# Mutating a helical minibinder against a capsid protein

The target was a capsid protein from Chitinophagaceae, possibly a single domain of it.

Target sequence: MGRISKKGSIGSISGTVNDVVLSEWNNIPVVRSRPKRTNKPATNGQQVQQGKMATAVKFATAVKKVFAVGFQDFAVKMSGYNAGTRDLLFNGITGESPNYSINYKLVFVSRGRLHTEANATARAAPGQVTFTWTYEVAENVAADDKALLVVYCEALGACLFTLKGPDRSTGTASISVARFKGYEVQTWLAFISPDGANTSPSVYTGAVTIS

Starting binder, 69 residues: NKKAFKKLRKKALKMLQKAKSEFEVLDALQIFKKAWADFEKEGGDGDDDDNEEVLEEFVSALLRFARKQ

Predicted starting complex, target first:
């Protein structure tokens, strides 16, 4: 019987699959509209109005658990969630009323003292995002730091992420995002120490469309 | 010029208190951010603790709209 093998076994290394977390703006765990015309028609006038009012709120809510970890160094008199939201409001919002939007190039999902590797990129693969980076031995770099991967789908208001990706020394990591098939997503890479106590600043690795 | 900055900060806070949407929070925030940037560009200094408290009020206001969803 495989019950015990999952929980208490050595599966923690393969647990990058088990540690992938879906976070959604409206607290619904499933991707809402993937099977059909992905975009809801304008028949939902009330929901369209709410959506128009909620760009920054949708993002902050979807990445709340990431902010809690990535901004933990700033959680002295506030939560990491509040600290990440503060950073988003100050640095990541562009435009003017009523056309506010998020400039994802200016968004940090983590700010910490570890080093972030140069030349980080992300690409789509079937149902996946694959990140690559150049691993170099340096100060504030440990070979066993874990990749922290974040994928946000604006159209769905949903985030898929892991805080326990492959080791930094591997130079590559993939995250399953089959729920986002057919959508453009925004991607970030950071690193987290094995004990979870330290993170790096995140790098925006661009937008990709999931196939 | 600290006086002009404090007037704009107060205006932004009044706008925030009346805000009924995320957009109105962002409108008020832009006034505050511009005033703060102009104050620093002119060599202004000080009030960092007060400015941080104001930013926390903007965060709290935004997150209240998240709870009303």
């Amino acid at each position: 019987m495989g019950r015990i093998s999952k929980k208490g076994s050595i599966g923690s290394i393969s647990g990058t699959v088990n540690d992938v977390v879906l976070s959604e703006w409206n607290n619904i765990p499933v991707v809402r509209s993937r099977p059909k015309r992905t975009n809801k028609p304008a028949t939902n006038g009330q929901q369209v109005q709410q959506g128009k009012m909620a760009t920054a709120v949708k993002f902050a809510t979807a990445v709340k658990k990431v902010f809690a970890v990535g901004f933990q160094d700033f959680a002295v008199k506030m939560s990491g969630y509040n600290a990440g939201t503060r950073d988003l409001l100050f640095n990541g919002i562009t435009g003017e009323s009523p056309n506010y939007s998020i400039n994802y190039k200016l968004v940090f999902v983590s700010r910490g003292r570890l080093h972030t590797e140069a030349n980080a990129t992300a690409r789509a693969a079937p149902g996946q995002v694959t990140f690559t980076w150049t691993y170099e031995v340096a100060e504030n770099v440990a070979a066993d730091d874990k990749a922290l991967l974040v994928v946000y789908c604006e159209a769905l208001g949903a985030c898929l992420f892991t805080l326990k990706g492959p080791d930094r020394s591997t130079g590559t990591a993939s995250i399953s995002v089959a729920r986002f098939k057919g959508y453009e997503v925004q991607t970030w890479l950071a690193f987290i120490s094995p004990d979870g106590a330290n993170t790096s600043p995140s790098v925006y690795t661009g937008a990709v469309t999931i196939s | 010029n600290k006086k002009a900055f404090k007037k704009l900060r107060k205006k932004a806070l009044k706008m925030l208190q009346k805000a009924k949407s995320e957009f109105e929070v962002l409108d008020a925030l832009q006034i505050f951010k511009k005033a703060w940037a102009d104050f620093e560009k002119e060599g202004g200094d000080g009030d960092d603790d007060d400015n941080e408290e104001v930013l926390e009020e903007f965060v709290s206001a935004l997150l209240r709209f998240a709870r009303k969803q």

The target site comprised a helical stretch around Met53 to Val57, a helical surface from Tyr81 to Phe90, and loop residues including Ile93, Pro98 and Tyr100. It offered mostly nonpolar side chains, along with exposed backbone groups and the positive charge of Arg86. The binder met it with its second and third helices.

All structures and outcomes here were computed, and none was tested experimentally. Each design was built from, and compared with, the best one so far, called the reference.

## 1. S21E

The S21E variant was predicted to be a much weaker binder than the starting design. Binder Ser21, in the loop before helix 2, had made no steady target contact, and the variant had no reliable pose. Contacts did not explain the loss, although serine often caps the start of a helix, a role glutamate may have filled poorly.

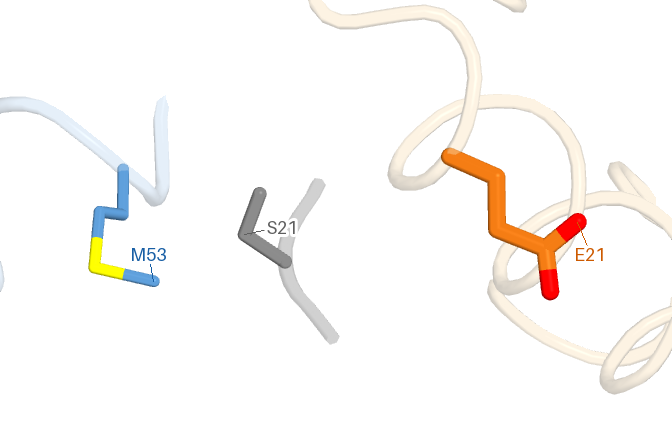
S21E overlaid on the reference pose near target Met53, with the old side chain gray, the new one orange and target residues blue. Here and below, any dashes link polar atoms that lie close in one sampled model; the text goes by what most predictions agree on, which may be fewer bonds.

## 2. F58W

Introducing F58W severely compromised the predicted affinity. Phe58, on binder helix 3, had only grazed target Leu89, and with tryptophan the binder could not be placed with confidence. So slight a contact explained little; the larger ring may have disturbed packing within the binder.

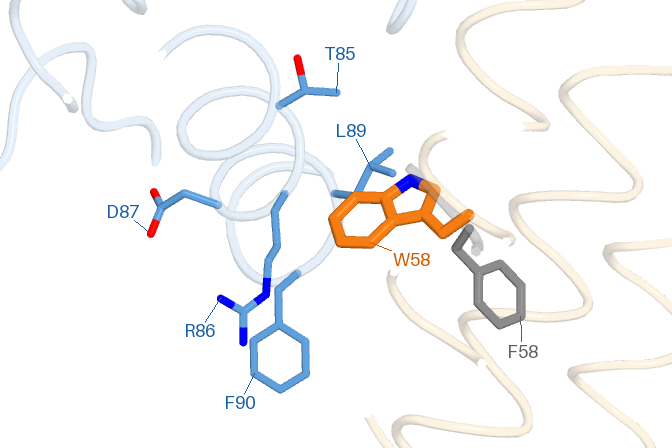
F58W overlaid on the reference pose near target Thr85, Leu89 and Phe90.

## 3. E52Y/L63F

For E52Y/L63F, the computed verdict was an impaired binder. On binder helix 3, Glu52 had formed a salt bridge with target Arg86, while Leu63 had rested against target Tyr81, Asn82 and Thr85. No dependable pose emerged. Either the lost charge or the bulkier ring at 63 could have been responsible.

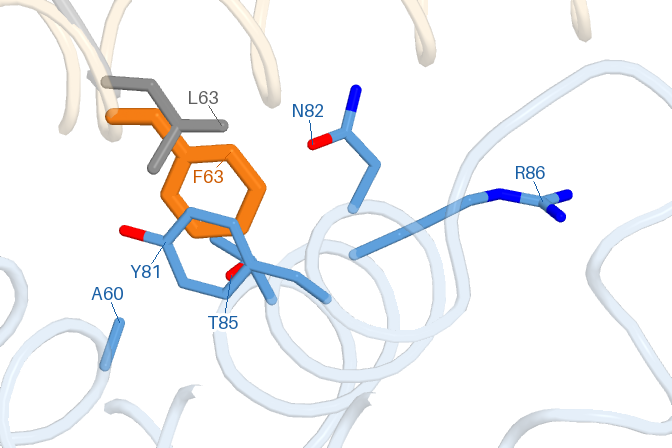
L63F overlaid on the reference pose near target Tyr81, Asn82 and Thr85.

## 4. L29P

When L29P was introduced, predicted binding declined sharply. Binder Leu29 had packed against target Leu89 from the middle of helix 2, and the variant lacked a credible pose. Proline has no backbone amide hydrogen, so it probably distorted the helix as well as removing a hydrophobic contact.

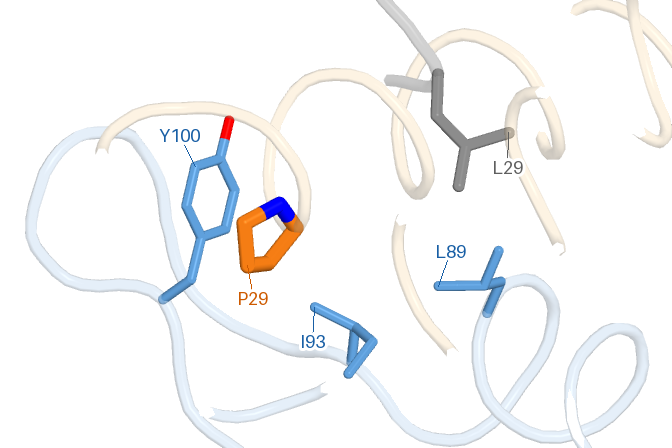
L29P overlaid on the reference pose near target Leu89, Ile93 and Tyr100.

## 5. E22R

Following E22R, the binder was expected to hold the target far less tightly. Glu22, at the start of binder helix 2, had touched target Met53, Thr55 and Val57 and hydrogen-bonded to the backbone of Thr55 and Ala56. The variant's placement was uncertain. A carboxylate can accept hydrogen bonds from backbone amides, whereas arginine's side chain is a donor, which plausibly accounted for the loss.

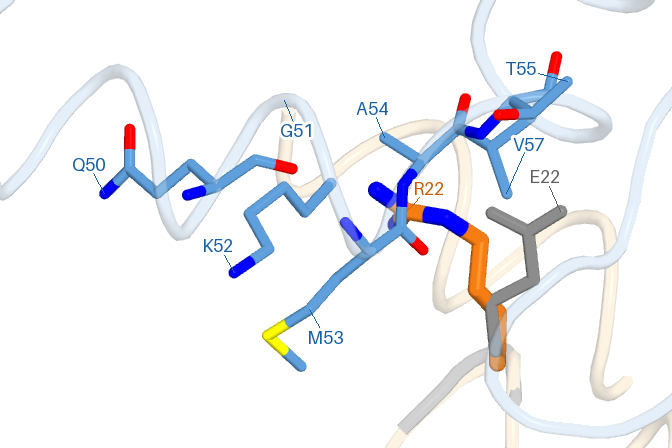
E22R overlaid on the reference pose near target Met53, Thr55 and Val57.

## 6. K33Y

Under K33Y, predicted affinity went down. Lys33, on binder helix 2, had lain against target Phe90 and hydrogen-bonded to its backbone. Tyrosine gave no trustworthy pose. Lysine combines a flexible nonpolar stem with a donor at the tip, and a rigid ring probably could not reproduce both interactions.

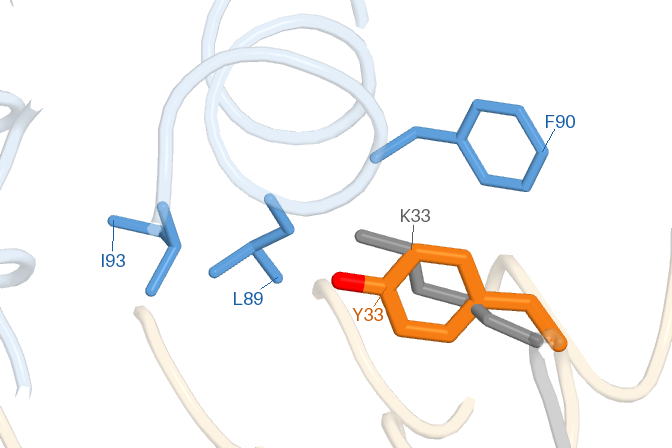
K33Y overlaid on the reference pose near target Leu89 and Phe90.

## 7. L62F

The L62F variant was modelled as a far weaker binder. Leu62, on binder helix 3, had contacted both target Val57 and Leu89, linking the two helical parts of the site. With phenylalanine the pose was unresolved, suggesting that this space suited a branched aliphatic group better than a larger, flat ring.

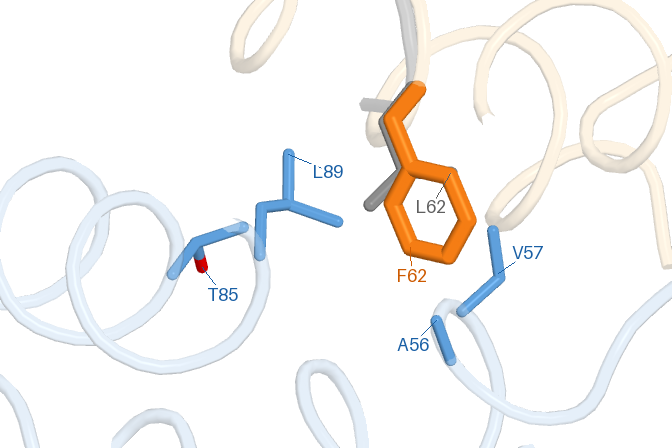
L62F overlaid on the reference pose near target Val57 and Leu89.

## 8. E22Y/F58V

Together, E22Y/F58V compromised the predicted affinity, and no convincing pose was found. Tyrosine removed the binder carboxylate that had bonded to the backbone of target Thr55 and Ala56. Valine shrank binder Phe58, which had only brushed target Leu89 but may have supported the fold. The two effects could not be separated.

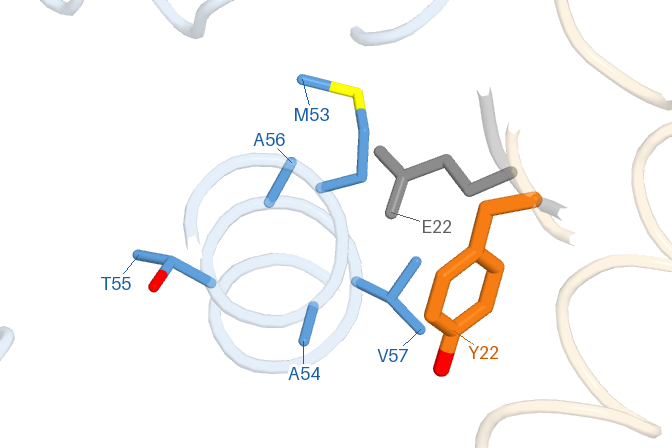
E22Y shown with target Met53 through Val57.

## 9. L55M

For L55M, the computed verdict was a greatly improved binder. Leu55, on binder helix 3, had packed against target Arg86 and Phe90, and methionine kept the same partners. The gain therefore came without a new partner at this position; perhaps the longer, unbranched side chain fitted more closely along the arginine stem and aromatic ring. This design became the reference.

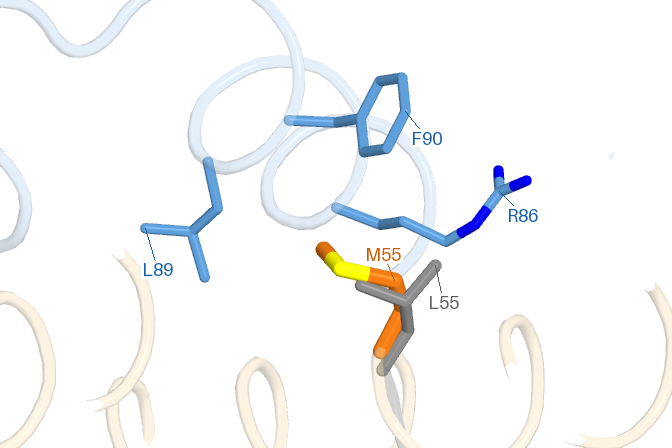
L55M shown with target Arg86, Leu89 and Phe90.

## 10. N51R

When N51R was added to the new reference, predicted binding declined. Asn51, on binder helix 3, had made no steady contact, whereas arginine reached target Phe90. Binder Phe23 also gained contacts with target Ser97 and Pro98, and binder Met55 with target Leu89. These additions did not explain the decline, though a positive charge near target Arg86 may have been unfavorable. Asn51 was retained.

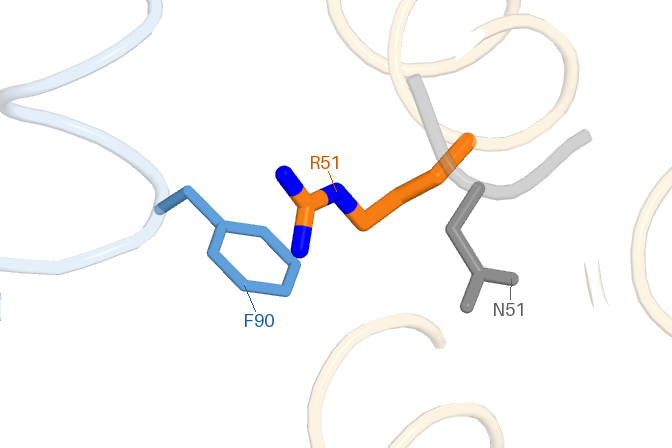
N51R shown with target Phe90.

## 11. E22R

Following E22R, now in the Met55 background, the binder was expected to bind much less tightly. In this reference, binder Glu22 had touched target Ala56 and Val57 and hydrogen-bonded to the backbone of both. Arginine again left no reliable pose, supporting the inference that this stretch of backbone called for an acceptor.

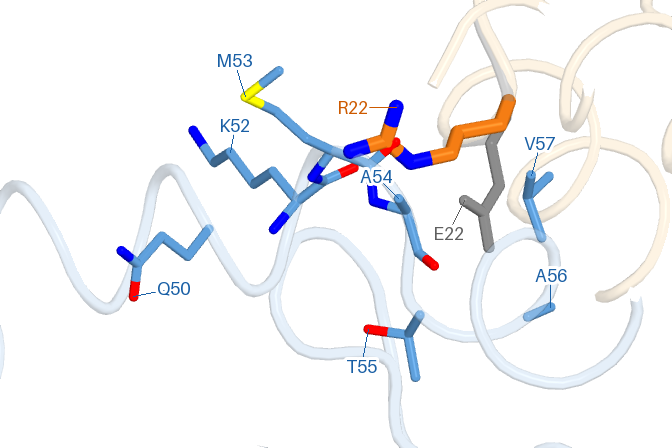
E22R overlaid on the reference pose near target Thr55, Ala56 and Val57.

## 12. K33L/F58Y

Under K33L/F58Y, predicted affinity fell steeply, and the binder could not be confidently positioned. Binder Lys33 had packed against target Phe90 and bonded to the backbone of Leu89 and Phe90, bonds that a leucine side chain cannot make. Tyrosine added a hydroxyl to binder Phe58, which had only skimmed target Leu89. Either change, or both, may have mattered.

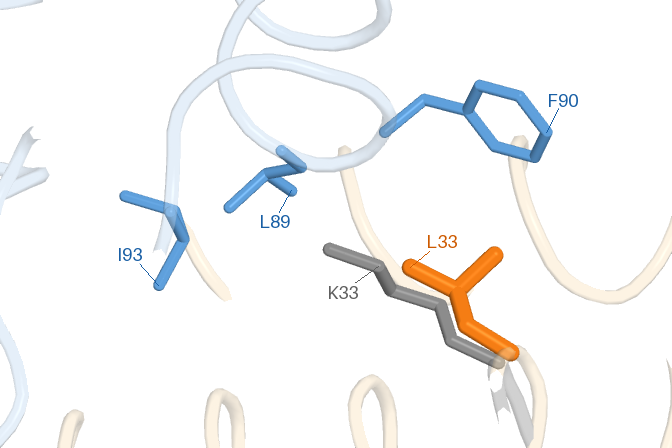
K33L overlaid on the reference pose near target Leu89 and Phe90.

## 13. L63E

The L63E variant was predicted to be a much weaker binder. Binder Leu63 had covered target Tyr81, Asn82 and Thr85, and glutamate yielded no dependable pose. Burying a charge against these uncharged residues would be costly. Taken with the earlier design containing L63F, this suggested a preference for a medium-sized aliphatic residue, though only glutamate was tested alone.

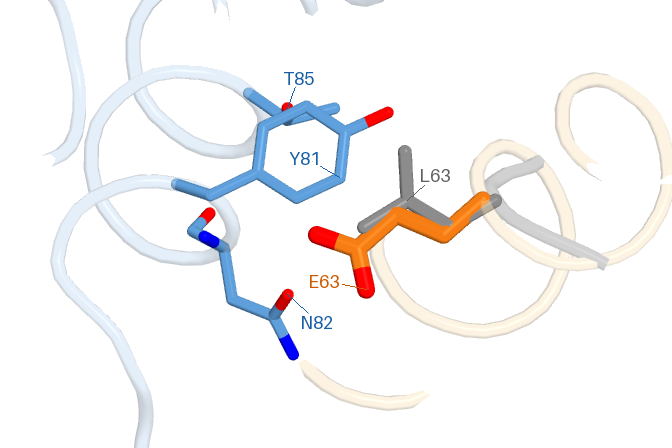
L63E overlaid on the reference pose near target Tyr81, Asn82 and Thr85.

## 14. L29Q/E52L

Introducing L29Q/E52L badly compromised the predicted affinity and left the pose uncertain. Glutamine put a polar group where binder Leu29 had met target Leu89, while leucine removed the charge that had paired binder Glu52 with target Arg86. Both changes plausibly mismatched their partners, but neither was isolated.

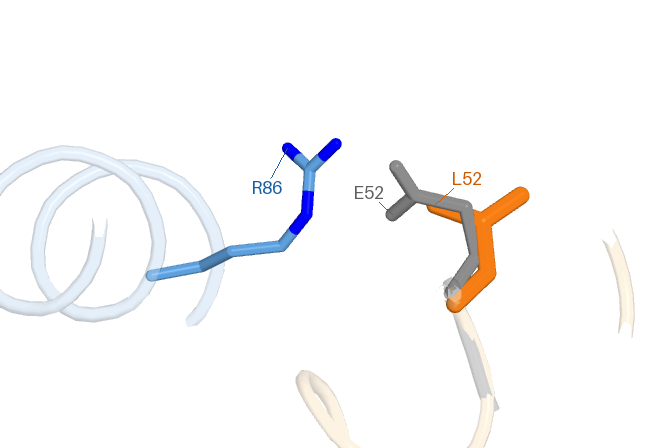
E52L overlaid on the reference pose near target Arg86.

## 15. Q30M

For Q30M, the computed verdict was an improved binder. In the reference, Gln30 on binder helix 2 had touched target Glu96 and hydrogen-bonded to Tyr100. Methionine instead packed against target Ile93 and Tyr100. Elsewhere, binder Phe23 gained contact with target Pro98, and binder Leu63 lost target Asn82. Nonpolar packing apparently outweighed the lost hydrogen bond, and L55M/Q30M became the reference.

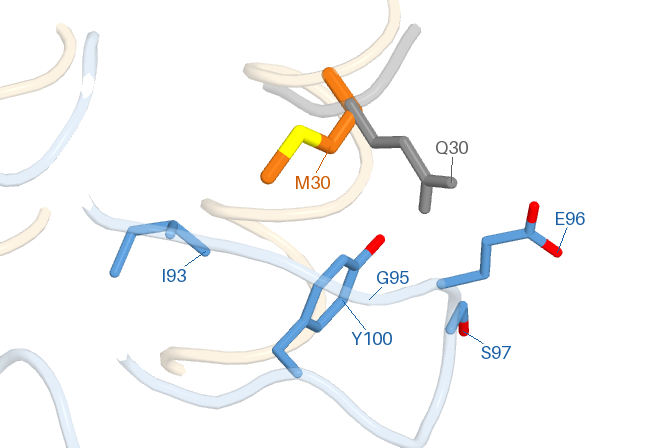
Q30M shown with target Ile93, Glu96 and Tyr100.

## 16. F23K/E52D

When F23K/E52D was introduced, predicted binding improved. Phe23, on binder helix 2, had contacted target Met53, Pro98 and Tyr100; lysine kept only Pro98. Binder Asp52 preserved the salt bridge to target Arg86 with a shorter side chain.

Elsewhere, binder Glu22 gained a hydrogen bond to the backbone of target Thr55 but stopped packing against Val57. Binder Leu26 reached target Ile93, and Arg67, in the binder's tail, reached target Trp25. A small resettling of the interface may have helped, but neither mutation could be credited alone. Both were carried forward.

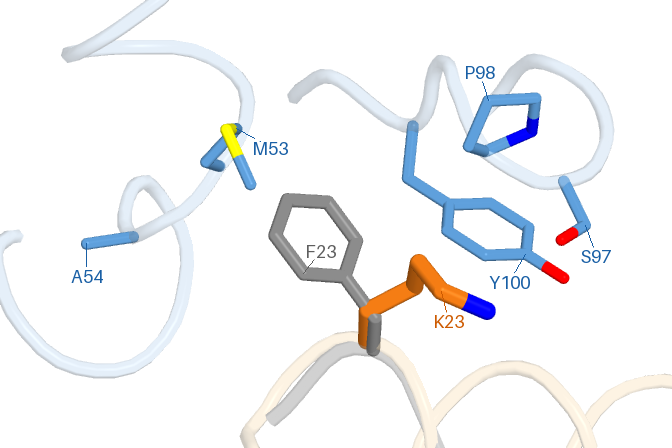
F23K shown with target Met53, Pro98 and Tyr100.

## 17. D27W

Following D27W, the binder was expected to bind far less tightly. Asp27, on binder helix 2, had hydrogen-bonded to target Ser97 and Tyr100 and packed against the latter. Tryptophan made no steady contact, and the pose shifted. Binder Glu22 lost its contact with target Ala54 and its backbone bonds to Thr55 and Ala56, while binder Glu22, Val25 and Leu26 gained contacts with target Met53. The small acceptor had probably helped hold the helix in register, and Asp27 was retained.

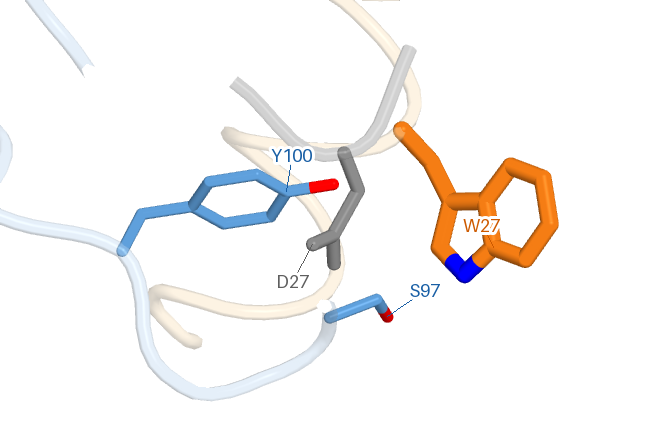
D27W shown with target Ser97 and Tyr100.

## The final design and what the target favored

Design 16, carrying F23K/Q30M/E52D/L55M, was the best overall. It was predicted to bind far better than the starting design, with a confidently modelled interface.

Final sequence: NKKAFKKLRKKALKMLQKAKSEKEVLDALMIFKKAWADFEKEGGDGDDDDNDEVMEEFVSALLRFARKQ

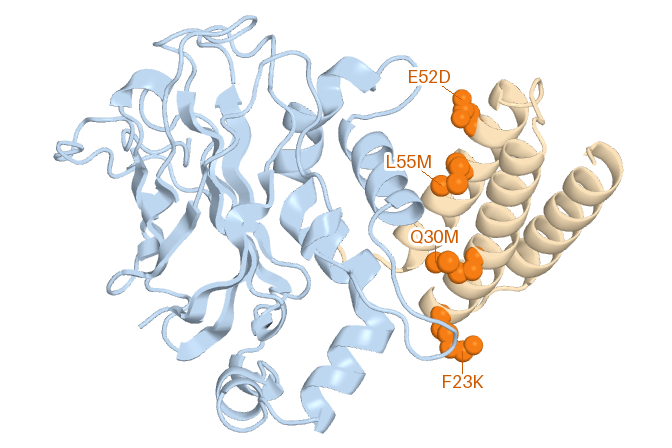
The final complex, with the target pale blue, the binder pale orange and side chains that differ from the start as orange spheres.

The predictions favored a hydrophobic center built from aliphatic side chains. Binder Met55 lay against target Arg86 and Phe90, and binder Met30 against target Ile93 and Tyr100; each methionine improved predicted binding on its own. Leucine was favored at binder positions 29, 62 and 63, facing target Leu89, Val57, Tyr81 and Thr85. Binder Leu26, Trp36 and Val59 added packing but were never varied.

Around that center, the predictions favored specific polar partners: binder Glu22 for the target backbone from Thr55 to Val57, Asp27 for target Ser97 and Tyr100, and Lys33 for the target backbone at Leu89 and Phe90. An acidic residue at 52 paired with target Arg86, although its removal was tested only alongside other mutations. Position 23 did not require an aromatic ring, at least with Asp52 present.

The predictions argued against aromatic replacements at 27, 33 and 62, arginine at 22 or 51, glutamate at 63, and proline within helix 2. They also favored keeping binder Ser21 and Phe58, even though these made little or no contact with the target.